The target is the tail terminator from Streptosporangiaceae.

Target sequence: MTTPSPPLPGQFSRALLNGLAALLAERGVGVWSPVGAYGPHQLALTIGGLPATPDTAISLAIYGTGGDDLDGGDSTVLVQLRMRAKGDPRDVGDYADAVFSVLHGLTEVRLSSGVLVLRARRTVVAPPGRDSSGRWERADSYELMVHWPTAQRDDD

Starting minibinder: MNFFEELFEKLTDGQLEYLDKVHDEIMKEVYSEDELEFVEEQIRRVKSAGSSRQALLNGVQQFFFTMTTAKQEKFMKLLEKRLDDILSSN

Predicted structure:
């Protein structure tokens, strides 16, 4: 009967990334494994980088900020969605479209990890490329406005 | 903070103006002509939004972090060659 609690101090980035991965999995975009183990044919959701296996994966990483309010407790966070598919470049595009359908346009959504996402939008799309094994890779950039309370801006 | 956020904190407005020119040159070396056509409108849009310093930072970092690994490596090699000139510019 309780809503998700806010993340503990010092765990905000972890909670944001885990919450986004969980949301994607709930909406049928990939598999989110708490132990980090994936079958060879799954679309793995991972944190911080594409795994060596499986061939098909979507990795989430925070790489920067777009700005932090001093007064209001809101922050803009830049999140990379890096995707890999096998040999058909259209497959990595399908993954990108699926992520877009879930994340772009989020408004005032509380993630299962407790993070409140005020707005989310895709800002950058780049051409896909191949890795040395012939797998297709693409990264899209998402800008998220999140409520991020700290000791100095955690007004009741 | 990532490398670009740290770099931008060190730079004057004049150094940032020079960096913007260097970034344009590097992007033309990293992307093929066809790829550059694909991203060019997005680059202009991101670099033109908001304040000058933040918009340039957004353009540089957002495009870097959307590159494939191979392109990121090439970008950083080219940027490293130009860092001393950027830091010495007015």
């Amino acid at each position: 009967m309780t809503t998700p609690s806010p993340p503990l101090p010092g765990q905000f980035s972890r909670a944001l990334l885990n919450g986004l991965a969980a949301l994607l999995a709930e909406r049928g975009v990939g598999v989110w494994s708490p132990v980090g183990a994936y079958g060879p044919h799954q679309l793995a959701l991972t944190i911080g980088g594409l795994p060596a296996t499986p061939d098909t994966a979507i990795s989430l990483a925070i790489y920067g900020t777009g700005g932090d309010d001093l007064d209001g407790g809101d922050s803009t966070v830049l999140v990379q969605l890096r995707m890999r598919a096998k040999g058909d470049p259209r497959d990595v595009g399908d993954y990108a479209d699926a992520v877009f359908s879930v994340l772009h346009g989020l408004t005032e959504v509380r993630l299962s990890s407790g993070v409140l996402v005020l707005r989310a939008r895709r800002t950058v799309v780049a051409p896909p490329g191949r890795d040395s094994s012939g797998r297709w890779e693409r990264a899209d950039s998402y800008e998220l406005m999140v409520h991020w309370p700290t000791a100095q801006r955690d007004d009741d | 903070m990532n490398f670009f956020e740290e770099l931008f904190e060190k730079l004057t407005d004049g150094q940032l103006e020079y960096l913007d020119k260097v970034h344009d040159e590097i992007m033309k070396e990293v992307y093929s002509e066809d790829e550059l056509e694909f991203v060019e409108e997005q680059i202009r849009r991101v670099k033109s939004a908001g304040s000058s310093r933040q918009a340039l930072l957004n353009g540089v970092q957002q495009f870097f972090f959307t590159m494939t690994t191979a392109k990121q490596e090439k970008f950083m090699k080219l940027l490293e060659k130009r860092l001393d000139d950027i830091l010495s510019s007015n």

All structures and binding outcomes here are predictions from a modeled interface, not measurements.

The first candidate is E6K+E37A+N58T+T66S. On the binder, Glu6 and Glu37 make no lasting contact, Asn58 grazes target Gly66, and Thr66 in helix 4 rests against target Val124, Ala139, Asp140 and Ser141. Predicted binding is essentially unchanged, so the starting design remains the current lead. Binder Ser66 keeps the contact with target Val124 and hydrogen-bonds to target Ser141, which may offset the packing lost with threonine's methyl group.

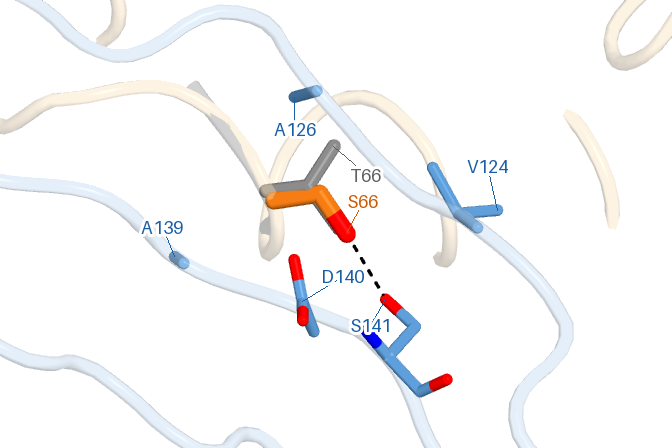
T66S beside target Val124, Ala139, Asp140 and Ser141, with the old side chain gray, the new one orange and target residues blue. Each close-up shows one of several predicted models, with close polar atoms joined by dashes; only those that persist from model to model count as bonds in the text.

Next is N2Q+V39Y+F63E+M67F. Binder Asn2 hydrogen-bonds to the backbone of target Tyr63, binder Val39 and Phe63 touch target Pro127 and Val124 respectively, and the binder's Met67 backbone bonds to target Arg82. Predicted affinity falls sharply, and the swaps are dropped. No reliable binding arrangement emerges. A carboxylate beside the nonpolar target Val124 could be costly, but any of the four may be responsible.

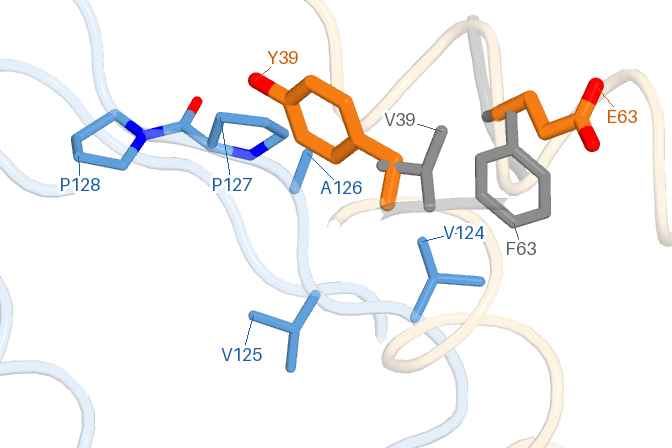
V39Y and F63E, laid onto the earlier design's pose, near target Val124 through Pro128.

Y31L changes a single binder loop residue, a tyrosine lying against target Pro127. The swap is predicted to be strongly deleterious and is discarded. The model cannot place this binder with confidence, so contacts offer no explanation. The tyrosine might help shape the loop before helix 3, beyond anything it does at the target surface.

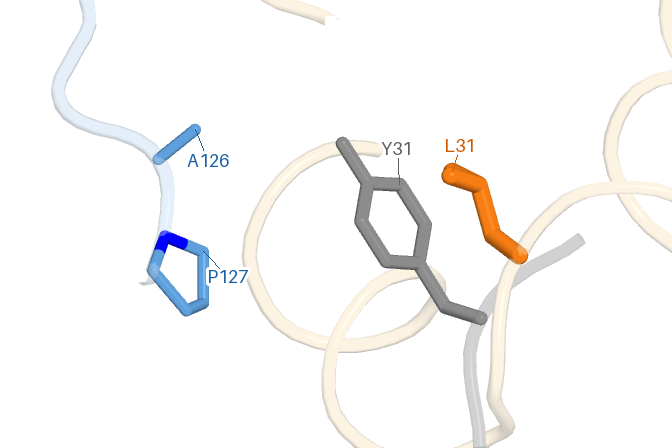
Y31L next to target Ala126 and Pro127.

In V46L+Q61G+F65L+T66A, binder Val46 starts out skimming target Thr123 and Val124, while binder Gln61 leans on target Tyr63 and Leu78. Binder Phe65 also meets that tyrosine, and binder Thr66 covers target Val124 and Ala139 through Ser141. Predicted affinity holds about level, and the current lead stays. Binder Gly61 loses the glutamine's contacts, but the new Leu46 and Ala66 both touch target Val124. Binder Leu65 preserves the packing with target Tyr63 and the backbone bonds to target Gln80 and Arg82, suggesting that an aromatic ring is optional here.

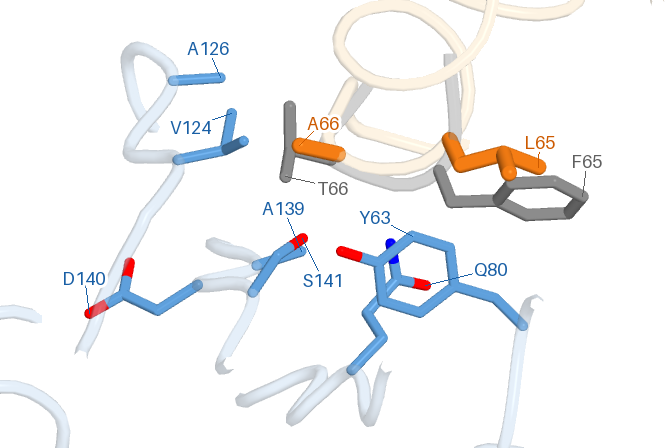
T66A and F65L with target Tyr63, Gln80, Val124 and Ser141.

E5Y+E35T+F38Y+Q61D alters three binder helices. Glu5 hydrogen-bonds to target Thr65, Glu35 touches target Pro127, Phe38 spans target Val125 through Pro127, and Gln61 meets target Tyr63 and Leu78. Predicted binding is greatly reduced, so nothing carries forward. There is no trustworthy complex to inspect, though disturbing both ends of the interface at once is a plausible cause.

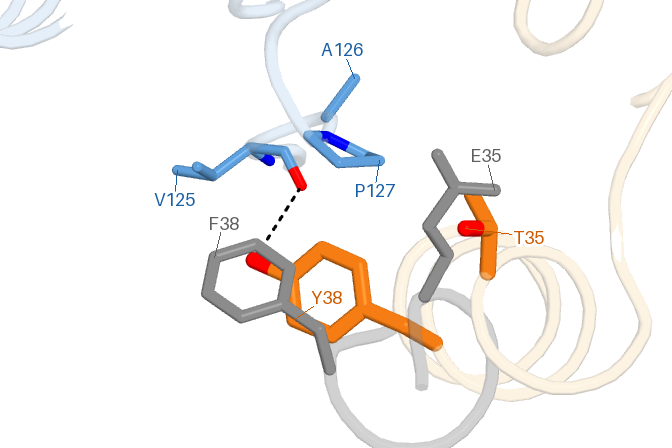
F38Y and E35T alongside target Val125, Ala126 and Pro127.

E35K+F38M+Q62F+F65H again replaces binder Glu35 and Phe38 beside target Pro127, along with binder Phe65 on target Tyr63. It also removes binder Gln62, which hydrogen-bonds to target Thr123 and nestles against target Tyr63, Leu78 and Val124. The combination is predicted to be highly deleterious and is set aside. Its placement is uncertain. Crowding from a rigid ring at binder position 62 is one possibility, and losing two existing phenylalanines is another.

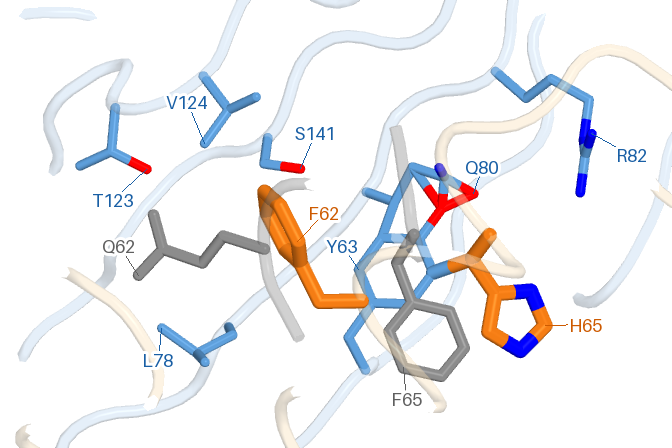
F65H and Q62F among target Tyr63, Leu78, Gln80, Thr123 and Val124.

V39F enlarges the binder's helix 3 valine that contacts target Pro127. It is predicted to be neutral and is not kept. The ring reaches target Ala126 as well as Pro127. Meanwhile, binder Arg45 bonds to the backbone of target Thr123 but approaches target Arg121, so charge repulsion may cancel the added contacts.

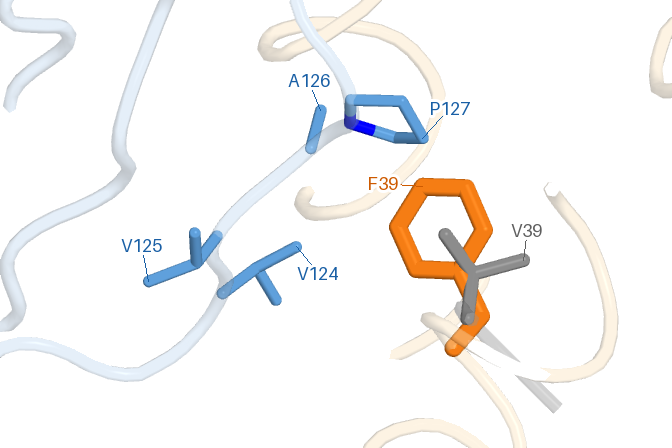
V39F against target Val124 through Pro127.

With E35M+V39S+Q42V+Q62V, binder Glu35 and Val39 change beside target Pro127. So do two hydrogen-bonding residues, binder Gln42 (to the target Val125 backbone) and binder Gln62 (to target Thr123). Predicted affinity falls steeply, leaving the current lead in place. The model finds no convincing fit. Valine side chains cannot supply either hydrogen bond, which may contribute.

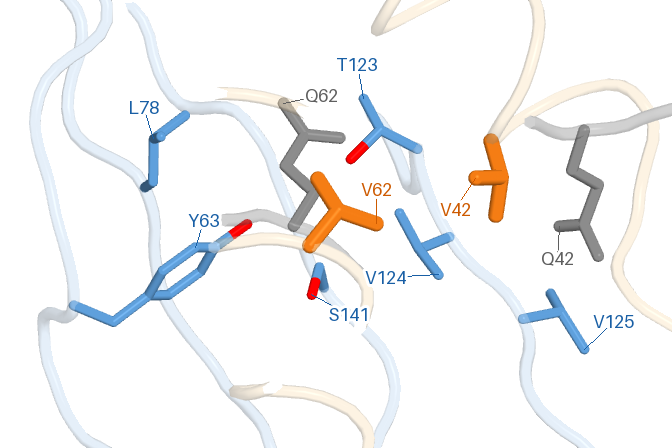
Q62V and Q42V near target Tyr63, Thr123, Val124 and Val125.

Q42N+Q54R+Q62M+T66S changes those same two glutamines, plus binder Gln54, which brushes target Thr65 and Gly66, and binder Thr66 on the patch around target Val124. Predicted binding is about the same, and the swaps are not adopted. Binder Asn42 retains the bond to the target Val125 backbone, and binder Arg54 adds one to the target Thr65 backbone. Binder Met62 lies against target Thr123, while binder Ser66 bonds to target Ser141. Keeping an amide at binder position 42 may help explain the tolerance.

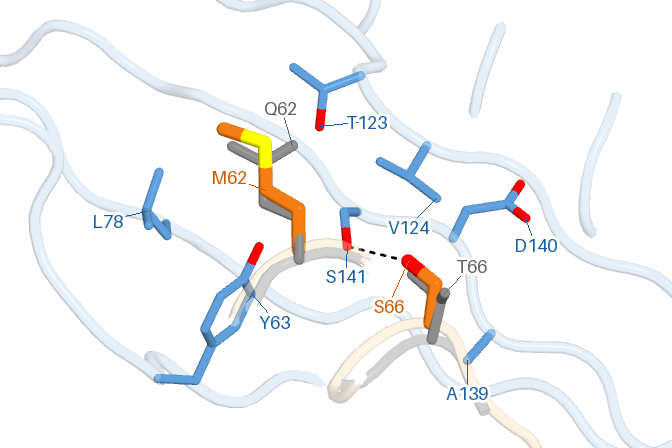
T66S and Q62M with target Thr123, Val124 and Ala139 through Ser141.

Q62K replaces only the binder's helix 4 glutamine that contacts target Tyr63, Leu78, Thr123 and Val124. Predicted binding is improved, making this the current lead. The lysine stays against target Val124 and forms a salt bridge with target Glu143, an attraction that probably outweighs repulsion from nearby target Arg121. Elsewhere, binder Gln72 gains a hydrogen bond to target Arg82, while binder Tyr31 and Val39 lose contact with target Pro127.

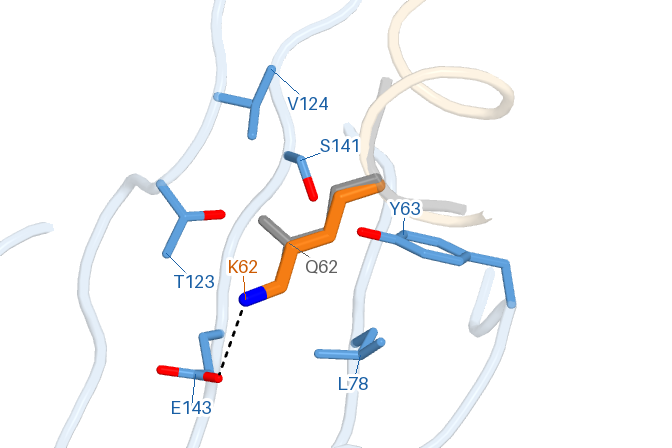
Q62K among target Tyr63, Leu78, Thr123, Val124 and Glu143.

R45K exchanges one positive residue for another at a binder helix 3 site with no persistent target contact. The swap is predicted to be neutral, so arginine stays. Lysine finds no partner either, which likely explains the result.

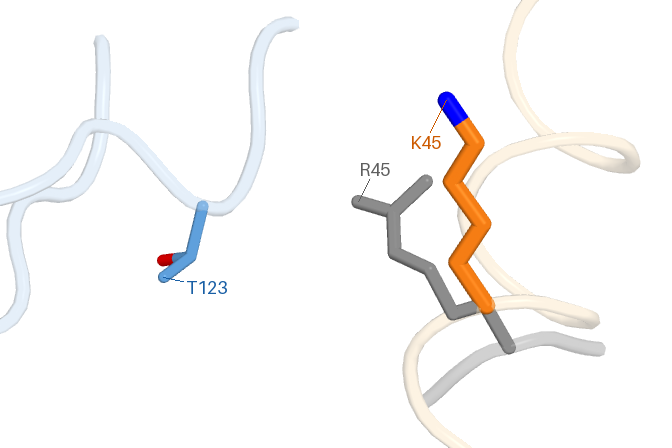
R45K near target Thr123.

Then comes L19F+E35Q+Q61L+K62Q. Binder Leu19 is off the interface, binder Glu35 and Gln61 touch target Pro127 and Tyr63 respectively, and binder Lys62 pairs with target Glu143. Predicted affinity falls a long way, and the current lead is retained. Binder Gln35 and Leu61 keep their predecessors' contacts, and binder Gln62 again bonds to target Thr123. The salt bridge is gone, however, as is the bond from binder Gln72 to target Arg82. Losing lysine is the likeliest cause, although the other swaps may add to it.

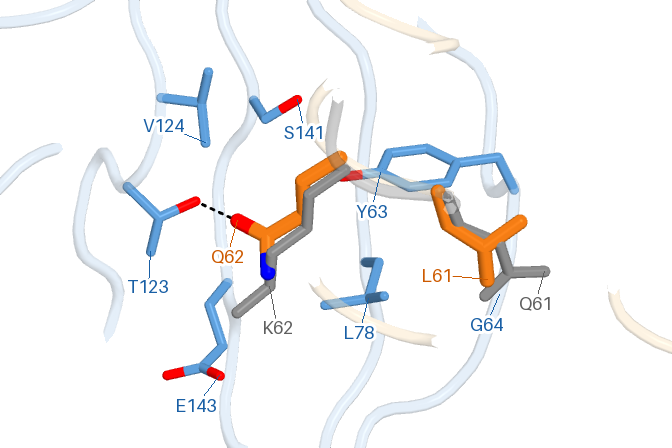
K62Q and Q61L beside target Tyr63, Leu78, Thr123 and Glu143.

Of the binder residues changed in E40Q+G59A+F63N+A70Q, only Phe63 steadily touches the target, at Val124. The set is predicted to be beneficial and joins Q62K in the current lead. Binder Asn63 makes no lasting contact, and binder Gln70 just reaches target Arg130, Asp131 and Ser132. Nearby packing shifts: binder Val39, Val46 and Thr66 pick up target Pro127, Thr123 and Ser141 respectively, while binder Phe38 leaves target Ala126 and Pro127. The helices may be settling differently, but no single swap can be credited.

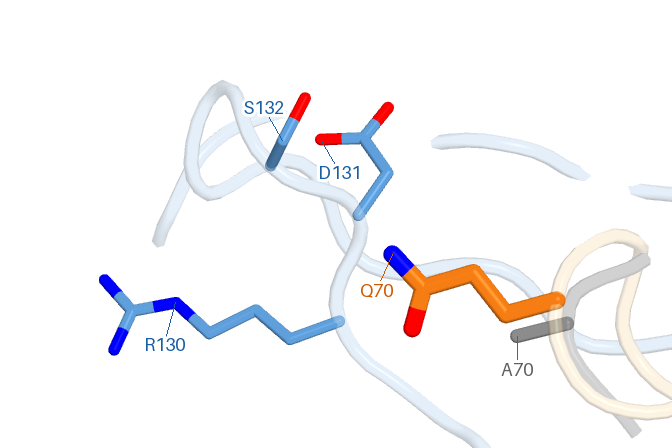
A70Q near target Arg130, Asp131 and Ser132.

Y18L+I43L+R44E+S52G involves binder helices 2 and 3 and a loop, where the only contact is a glancing one from binder Ile43 to target Val124. Predicted affinity rises, and all four swaps enter the current lead. None of the new residues steadily touches the target, so the effect is probably indirect. Binder Gln61 and Lys62 now press against target Leu78, and the lysine's salt bridge to target Glu143 shows up anew, apparently having loosened in the previous lead.

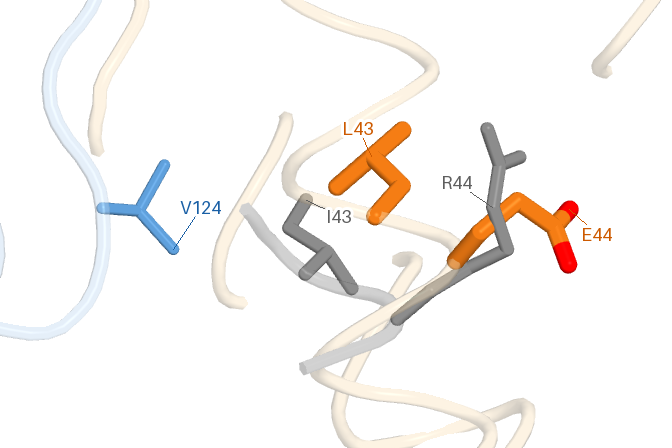
I43L and R44E with target Val124.

F64Y adds a hydroxyl to a binder helix 4 residue that has no regular target partner. Predicted binding is effectively unchanged, and phenylalanine stays. The tyrosine also remains off the interface, and added packing elsewhere, with target Ala126 and Pro128, seems to count for little.

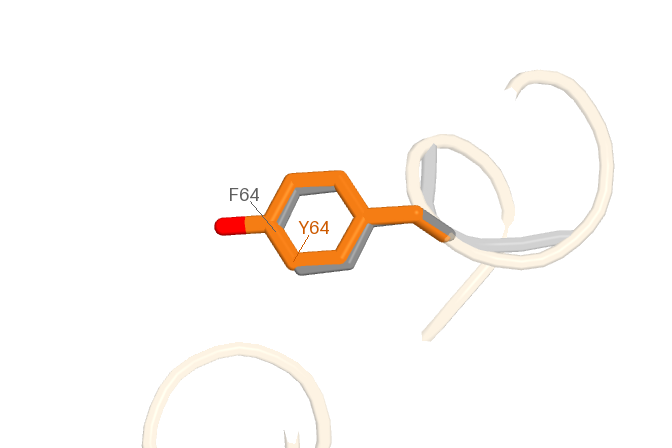
F64Y, with no target residue close enough to draw.

The best design overall combines Q62K, E40Q+G59A+F63N+A70Q and Y18L+I43L+R44E+S52G. Its predicted binding is greatly improved over the start, and its interface is modeled with confidence.

Final sequence: MNFFEELFEKLTDGQLELLDKVHDEIMKEVYSEDELEFVQEQLERVKSAGSGRQALLNAVQKNFFTMTTQKQEKFMKLLEKRLDDILSSN

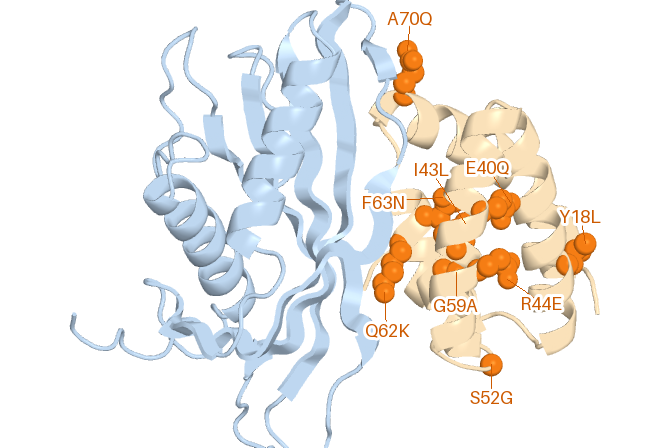
The whole final complex, with the target pale blue, the binder pale orange and side chains that differ from the start as orange spheres.

For this target, the predictions most clearly favor lysine at binder position 62, long enough to lie against target Leu78 and Val124 while pairing with target Glu143. They also appear to favor an amide at binder position 42 for the target Val125 backbone. Nonpolar packing comes from binder Phe38 and Val39 around target Pro127, phenylalanine or leucine at binder position 65 against target Tyr63, and a small residue at binder position 66 over target Val124.

Hydrogen bonds flank that center. Binder Asn2 and Glu5 engage the target backbone at Tyr63 and Thr65. Binder Thr69, Gln72 and the Met67 backbone engage target Arg82, with the threonine also reaching target Glu137.

The predictions argue against leucine in place of binder Tyr31 and against giving up the salt bridge. On the weaker evidence of combined swaps, they also discourage acidic residues at binder positions 61 and 63, and changing several contacts along target Val125 through Pro127 at once.